# Substitutions in a nanobody designed against a Staphylococcaceae transcriptional regulator

The target was a transcriptional regulator from Staphylococcaceae, or possibly one domain of it.

Target sequence: MNTQFSVSIHILTLLATEKEPVSSQYIADSINSNATLVRKICRYLRDGHYIQSSQGISGYSLSSSANEIHLGDLYQLIFSETMHFAKIHKDTNQHCHVGKNISHALDEIYSEVDTTIINKLNTYTIQSVIDHF

Starting nanobody (VHH), numbered sequentially along the chain: QVQLVESGGGLVQPGGSLRLSCAASGFNISNYLMTWVRQAPGKGPEWIAVIFFSGRTNRTDSTKGRFTISRDNAKNTLYLQMTSLKPEDTALYYCAKEVPGENALKYRGPGTQVTVSS

Predicted structure:
Amino acid sequence: MNTQFSVSIHILTLLATEKEPVSSQYIADSINSNATLVRKICRYLRDGHYIQSSQGISGYSLSSSANEIHLGDLYQLIFSETMHFAKIHKDTNQHCHVGKNISHALDEIYSEVDTTIINKLNTYTIQSVIDHF
Amino acid sequence: QVQLVESGGGLVQPGGSLRLSCAASGFNISNYLMTWVRQAPGKGPEWIAVIFFSGRTNRTDSTKGRFTISRDNAKNTLYLQMTSLKPEDTALYYCAKEVPGENALKYRGPGTQVTVSS
């Protein structure tokens, strides 16, 4: 799951540095992975209006500037409402006071941590990633 | 139960303005990516705009400068302010809650019709 976030950053950074639309195969080669994963992640990125595929032209390009793509917003796009920064174990013993209550308590605590992660990541952009090269 | 109910559509002349509303229940809209999608007759769904957890927004090029997505967290309501409306904006407009890996239309309302005609 965390790999999808880092791959999404890789894809956007690659598109920000290339002058021409980039094929899914070229992206797959760059990340050393398969084109199926690339197309899945690109679907998410297109839904967030970060990338576009041109009619009649194979490949992807940015639809937002690298300095406008904030990493915390990207994190939120890639992860669902049901995914915290870490997993919470489920199906605990409901006859135990701790087992009955632990999932709810951790859900509240982890939600605060998730918000902190998103807020901190939003101090960085895709341009920030390029600047760290 | 997730529920989304759109309102505010109608018939408007070219150059006019409308504000669409999307009342949400069963979840807090501030905790999710929220989108507006439209579907014109005989066409597939078109993403118009998204508002992120942070309050930042993205929108499609075709509506850039004319449509603004916003939310009121206290009313749990999403908005789409539309200005300079054109006949090609005629469509059924839906709000949606974003779920990763799924079509935005899975968690959507019934939509509100916008018709731009002279």

Every structure and binding effect described here was predicted by computation, not measured.

1. The first round introduced S54->K into the binder's CDR2 and gave a large predicted loss. S54 had formed a hydrogen bond to D73 on a target helix, and the lysine variant could not be placed reliably on the target. Although lysine complements aspartate in charge, it may have been too long for a site that suited a small hydroxyl group. The starting design remained the parent sequence.

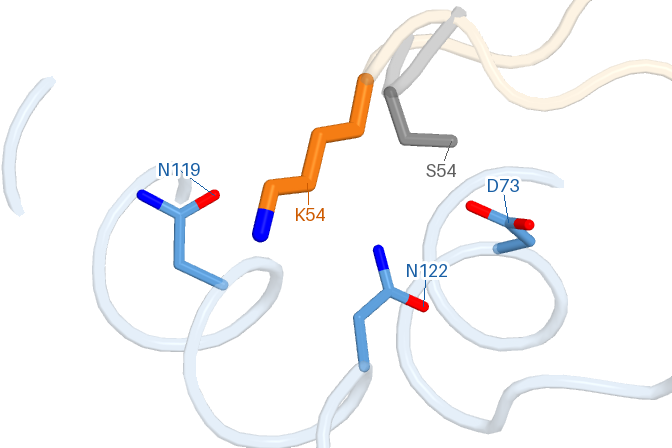
S54->K near target D73, N119 and N122, with the old side chain in gray, the new one in orange and target residues in blue. Throughout, dashed lines are the polar contacts of just the one model drawn; only those that persist from model to model count as bonds in the text.

2. R56->K, also in CDR2, was expected to hurt binding severely. The arginine had rested against target H70 and D73 and formed a salt bridge with the latter, whereas no dependable complex emerged with lysine. Positive charge alone was apparently insufficient, which suggested a need for the reach or the flat guanidinium group of arginine. R56 was retained.

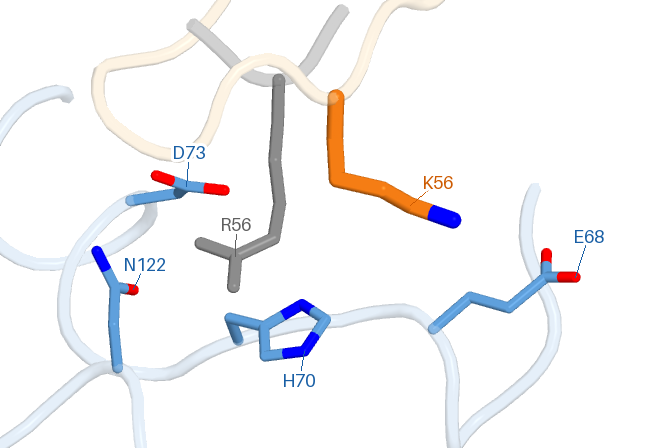
R56->K, shown with target E68, H70, D73 and N122.

3. Y32->W in CDR1 left predicted binding about the same. Tyrosine had both packed against and hydrogen-bonded to E81 in a target loop, while tryptophan kept only the packing. That hydrogen bond therefore seemed to contribute little, or the larger ring made up for it. The parent sequence kept Y32.

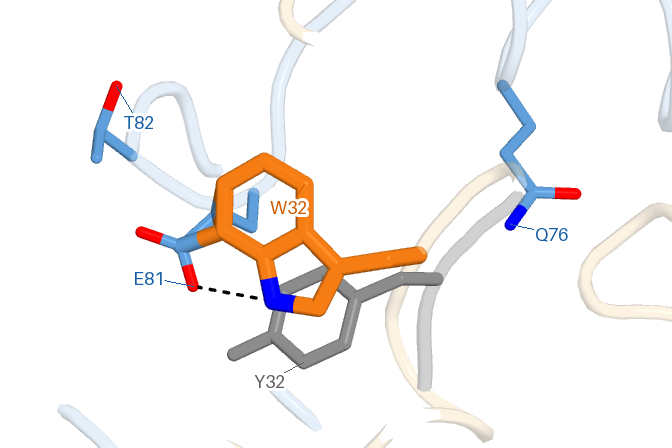
Y32->W beside target Q76, E81 and T82.

4. P100->V in CDR3 produced a predicted gain. Proline had packed against target Y44 and S80, whereas valine only grazed target Y44 and D47. Elsewhere, binder V99 gained packing against target L77, framework W47 exchanged its packing on target H49 for a backbone hydrogen bond, and binder F53 stopped packing against target Q76. Since valine itself made little contact, the benefit may have come from freeing the loop of proline's backbone constraint. This variant became the parent sequence.

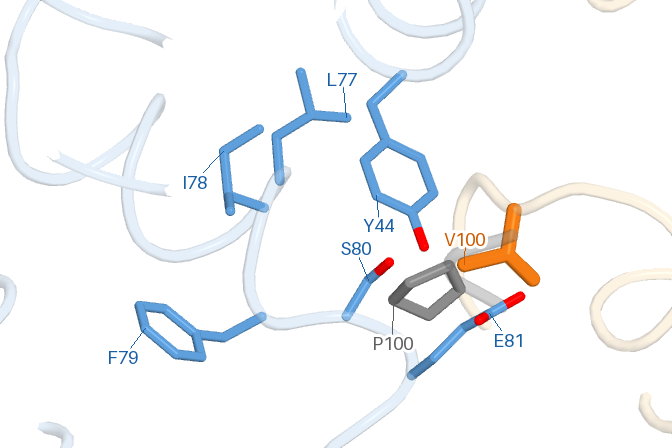
P100->V with target Y44 and the stretch from L77 to E81.

5. With V50->N in CDR2, the predicted loss was large. Valine had made only light contact with target G48 and H49, yet the asparagine variant had no credible binding pose. So little contact did not explain the result, although a polar amide might have disturbed packing within the nanobody itself. The substitution was discarded.

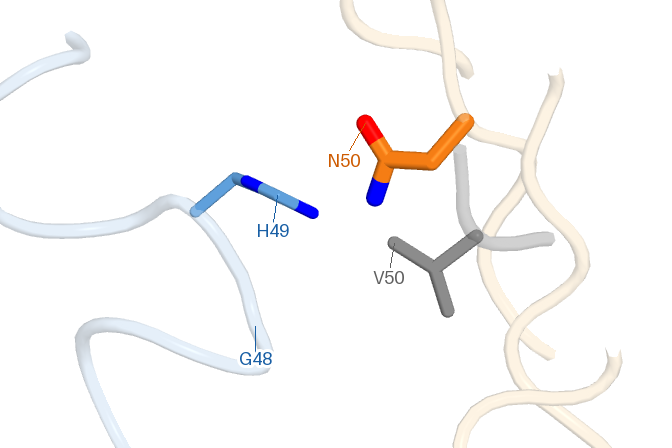
V50->N next to target G48 and H49.

6. F53->K/V99->L changed CDR2 and CDR3 together and was expected to help. Lysine preserved the backbone hydrogen bond from position 53 to target Q76, but in this model it lacked the packing of phenylalanine against target T115. Leucine lay against target D47 and L77, as valine had. These contacts offered no clear reason for the gain, and this round alone could not assign it to either change. Both substitutions entered the parent sequence.

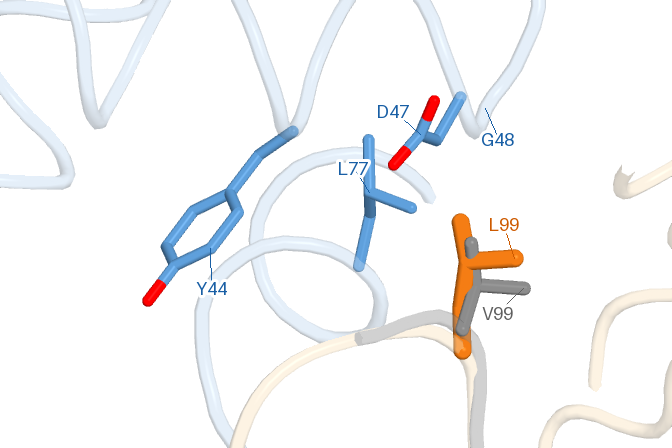
V99->L among target Y44, D47, G48 and L77.

7. L33->F/K97->V, in CDR1 and CDR3, brought a large predicted loss. Phenylalanine kept leucine's packing against target Q76 and L77 and also reached S80, while valine gave up lysine's packing and salt bridge with target E81. The pose shifted: binder L99 left target D47 and L77, and V100 left target Y44, while binder A104 met target T82 and K106 paired with target E81. Extra bulk at position 33, removal of the lysine, or both could have been responsible. Neither substitution was kept.

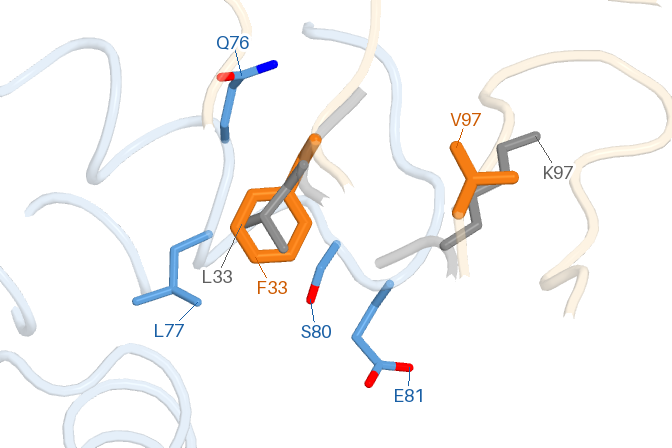
L33->F/K97->V with target Q76, L77, S80 and E81.

8. L99->V, which restored the starting residue at this CDR3 position, was predicted to be roughly neutral. Both aliphatic side chains packed against target D47 and L77, so leucine's extra carbon appeared to matter little. Because this variant still carried K53, the comparison pointed to F53->K as the likelier source of the gain in round 6. The parent sequence retained L99.

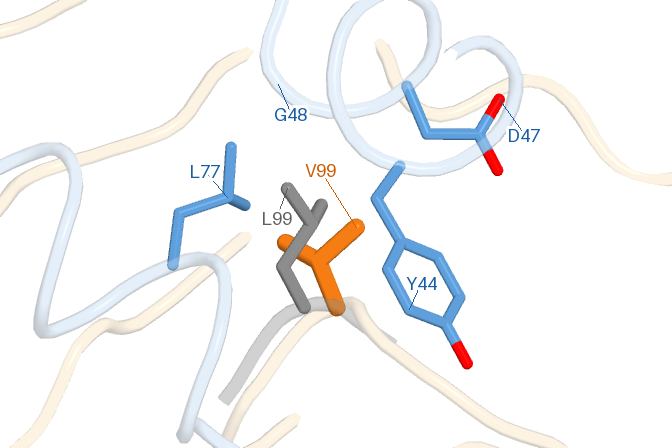
L99->V among target Y44, D47, G48 and L77.

9. Y32->V/S54->D, spanning CDR1 and CDR2, was expected to hurt greatly. In the parent sequence, Y32 packed against target E81 and S54 hydrogen-bonded to target D73. The variant yielded no trustworthy pose. Repulsion between the new aspartate and target D73 was a plausible cause, but its effect could not be separated from removal of the aromatic ring at position 32. The pair was dropped.

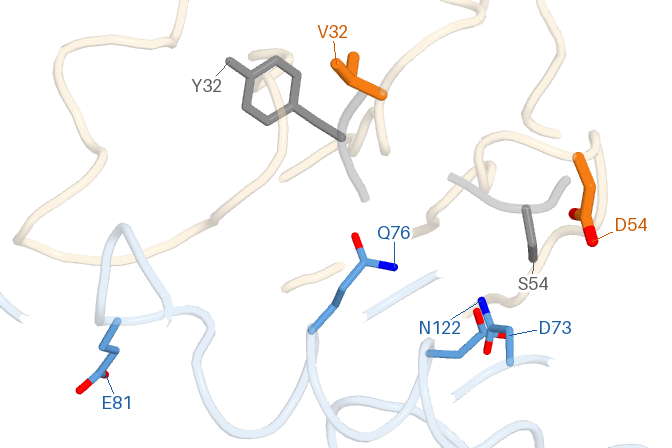
Y32->V/S54->D, shown with target D73, Q76, E81 and N122.

10. Y32->W was tried again, now in the updated parent sequence, and gave no appreciable predicted gain or loss. This time tyrosine's packing against target E81 gave way to a glancing contact between tryptophan and target Q76. Together with round 3, this suggested that the CDR1 position accepted either aromatic residue without depending on a particular contact. Y32 stayed.

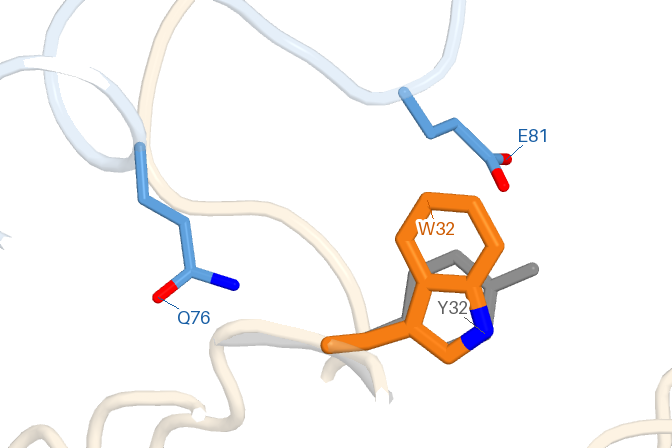
Y32->W beside target Q76 and E81.

11. The substitutions L33->E/R59->Y, in CDR1 and CDR2, led to a steep predicted loss. Glutamate still lay against target Q76 but lost leucine's contact with target L77. Position 59 only brushed target H49 with either side chain, and binder N58 gained packing against that histidine. Placing a charge beside the nonpolar target L77 seemed the more likely problem, although neither substitution was tested alone. The parent sequence was unchanged.

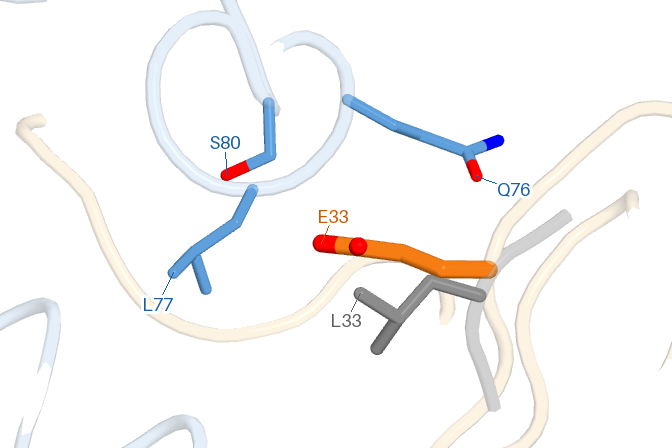
L33->E near target Q76, L77 and S80.

12. R56->Y in CDR2 was expected to hurt substantially. In this parent sequence, arginine hydrogen-bonded to target H70 and N122, packed against H70 and formed the salt bridge with target D73. Tyrosine replaced that network with a hydrogen bond to target S64, while binder N58 picked up packing against target H49. A neutral phenol apparently could not stand in for the charged guanidinium group, and R56 was kept.

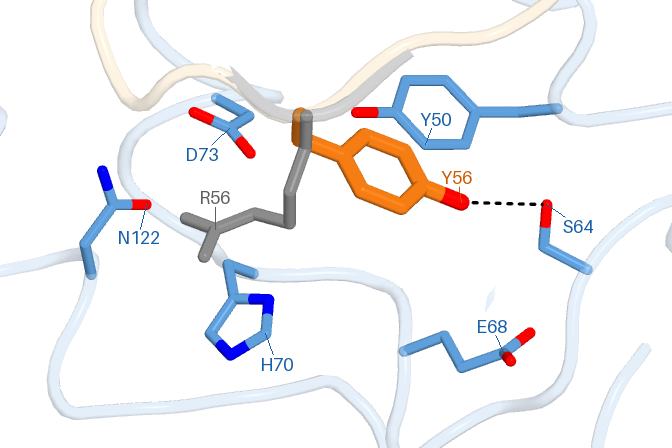
R56->Y with target Y50, S64, E68, H70, D73 and N122.

13. E98->F in CDR3 resulted in a predicted gain. Glutamate had packed against target S80 and E81 and hydrogen-bonded to the E81 backbone, but this left negative charges close together. Phenylalanine instead lay against target D47, G48 and L77, taking over the D47 and L77 contacts from binder L99. Binder N103 also gained a hydrogen bond to target E81. Relief of charge repulsion and new packing by the ring probably both contributed. F98 joined the parent sequence.

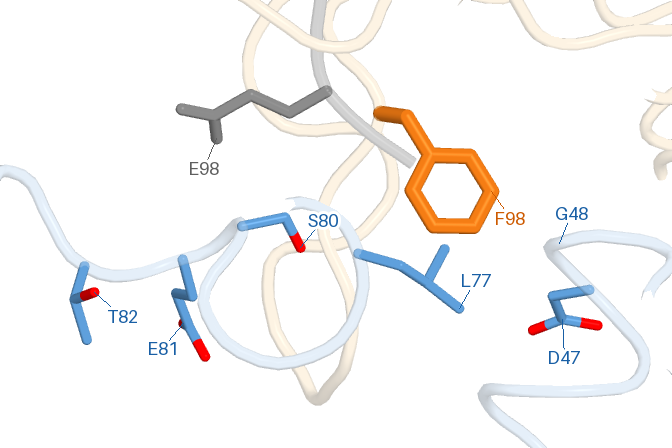
E98->F among target D47, G48, L77, S80, E81 and T82.

14. R56->Y was repeated in the parent sequence carrying F98, and the predicted loss was again large. Arginine's interactions with target H70, D73 and N122 gave way to marginal contacts with target S64, E68 and D73. A new hydrogen bond from binder K53 to target T115 and packing of binder N58 against target H49 did not compensate. The altered CDR3 thus seemed not to lessen the need for R56, which remained.

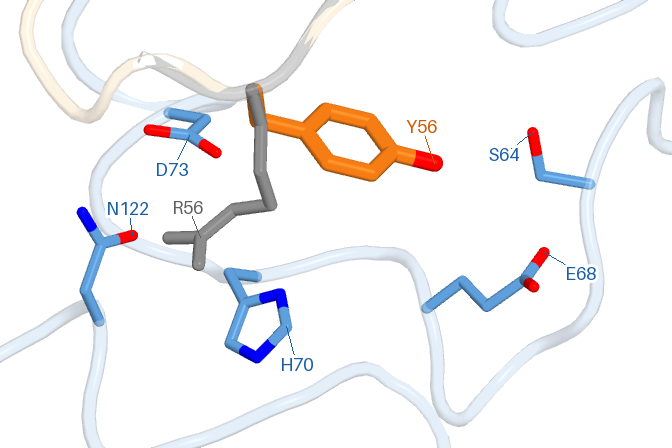
R56->Y near target S64, E68, H70, D73 and N122.

15. N58->D in CDR2 was expected to hurt binding sharply. Asparagine had hydrogen-bonded to the backbone of target G48, whereas aspartate held no consistent contact. Binder W47 traded its backbone hydrogen bond to target H49 for packing, F52 lost its packing on target Y50, and K53 lost its packing on target T115, although binder V100 gained contacts with target D47 and L77. Aspartate resembles asparagine in shape but cannot donate a hydrogen bond to a backbone carbonyl, which may have unsettled the surrounding loop. The substitution was rejected.

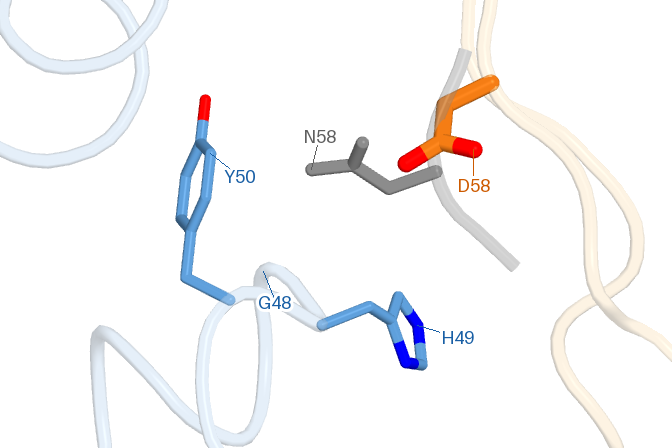
N58->D next to target G48, H49 and Y50.

The best design overall came from round 13. It carried F53->K/E98->F/V99->L/P100->V and showed a large predicted gain over the start, with a confidently modelled interface.

Final sequence: QVQLVESGGGLVQPGGSLRLSCAASGFNISNYLMTWVRQAPGKGPEWIAVIFKSGRTNRTDSTKGRFTISRDNAKNTLYLQMTSLKPEDTALYYCAKFLVGENALKYRGPGTQVTVSS

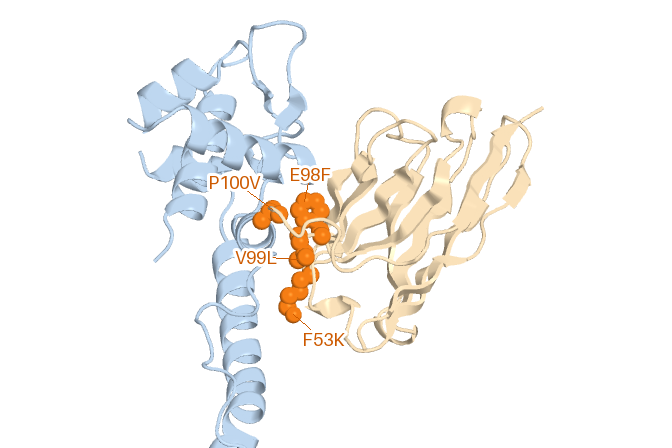
The final complex, with the target in pale blue, the binder in pale orange and the side chains that differ from the start as orange spheres.

Against this target, the predictions favored a precise set of polar side chains in CDR2: arginine at 56 for target H70, D73 and N122, a small serine at 54 for target D73, and asparagine at 58 for the backbone of target G48. Around them, binder F52 packed against target Y50 and D73, and W47 made a backbone hydrogen bond to target H49, though neither was varied. At binder position 53, beside target Q76 and T115, lysine appeared preferable to phenylalanine.

Elsewhere the predictions mainly favored nonpolar binder residues: L33 against target Q76 and L77, F98 against target D47, G48 and L77, and valine rather than proline at 100, near target Y44 and S80. Position 99 tolerated valine or leucine, and position 32 tyrosine or tryptophan. The models argued against lysine at 54, lysine or tyrosine at 56, asparagine at 50, aspartate at 58 and glutamate at 98. L33->F/K97->V, Y32->V/S54->D and L33->E/R59->Y were also disfavored, but were tested only as pairs.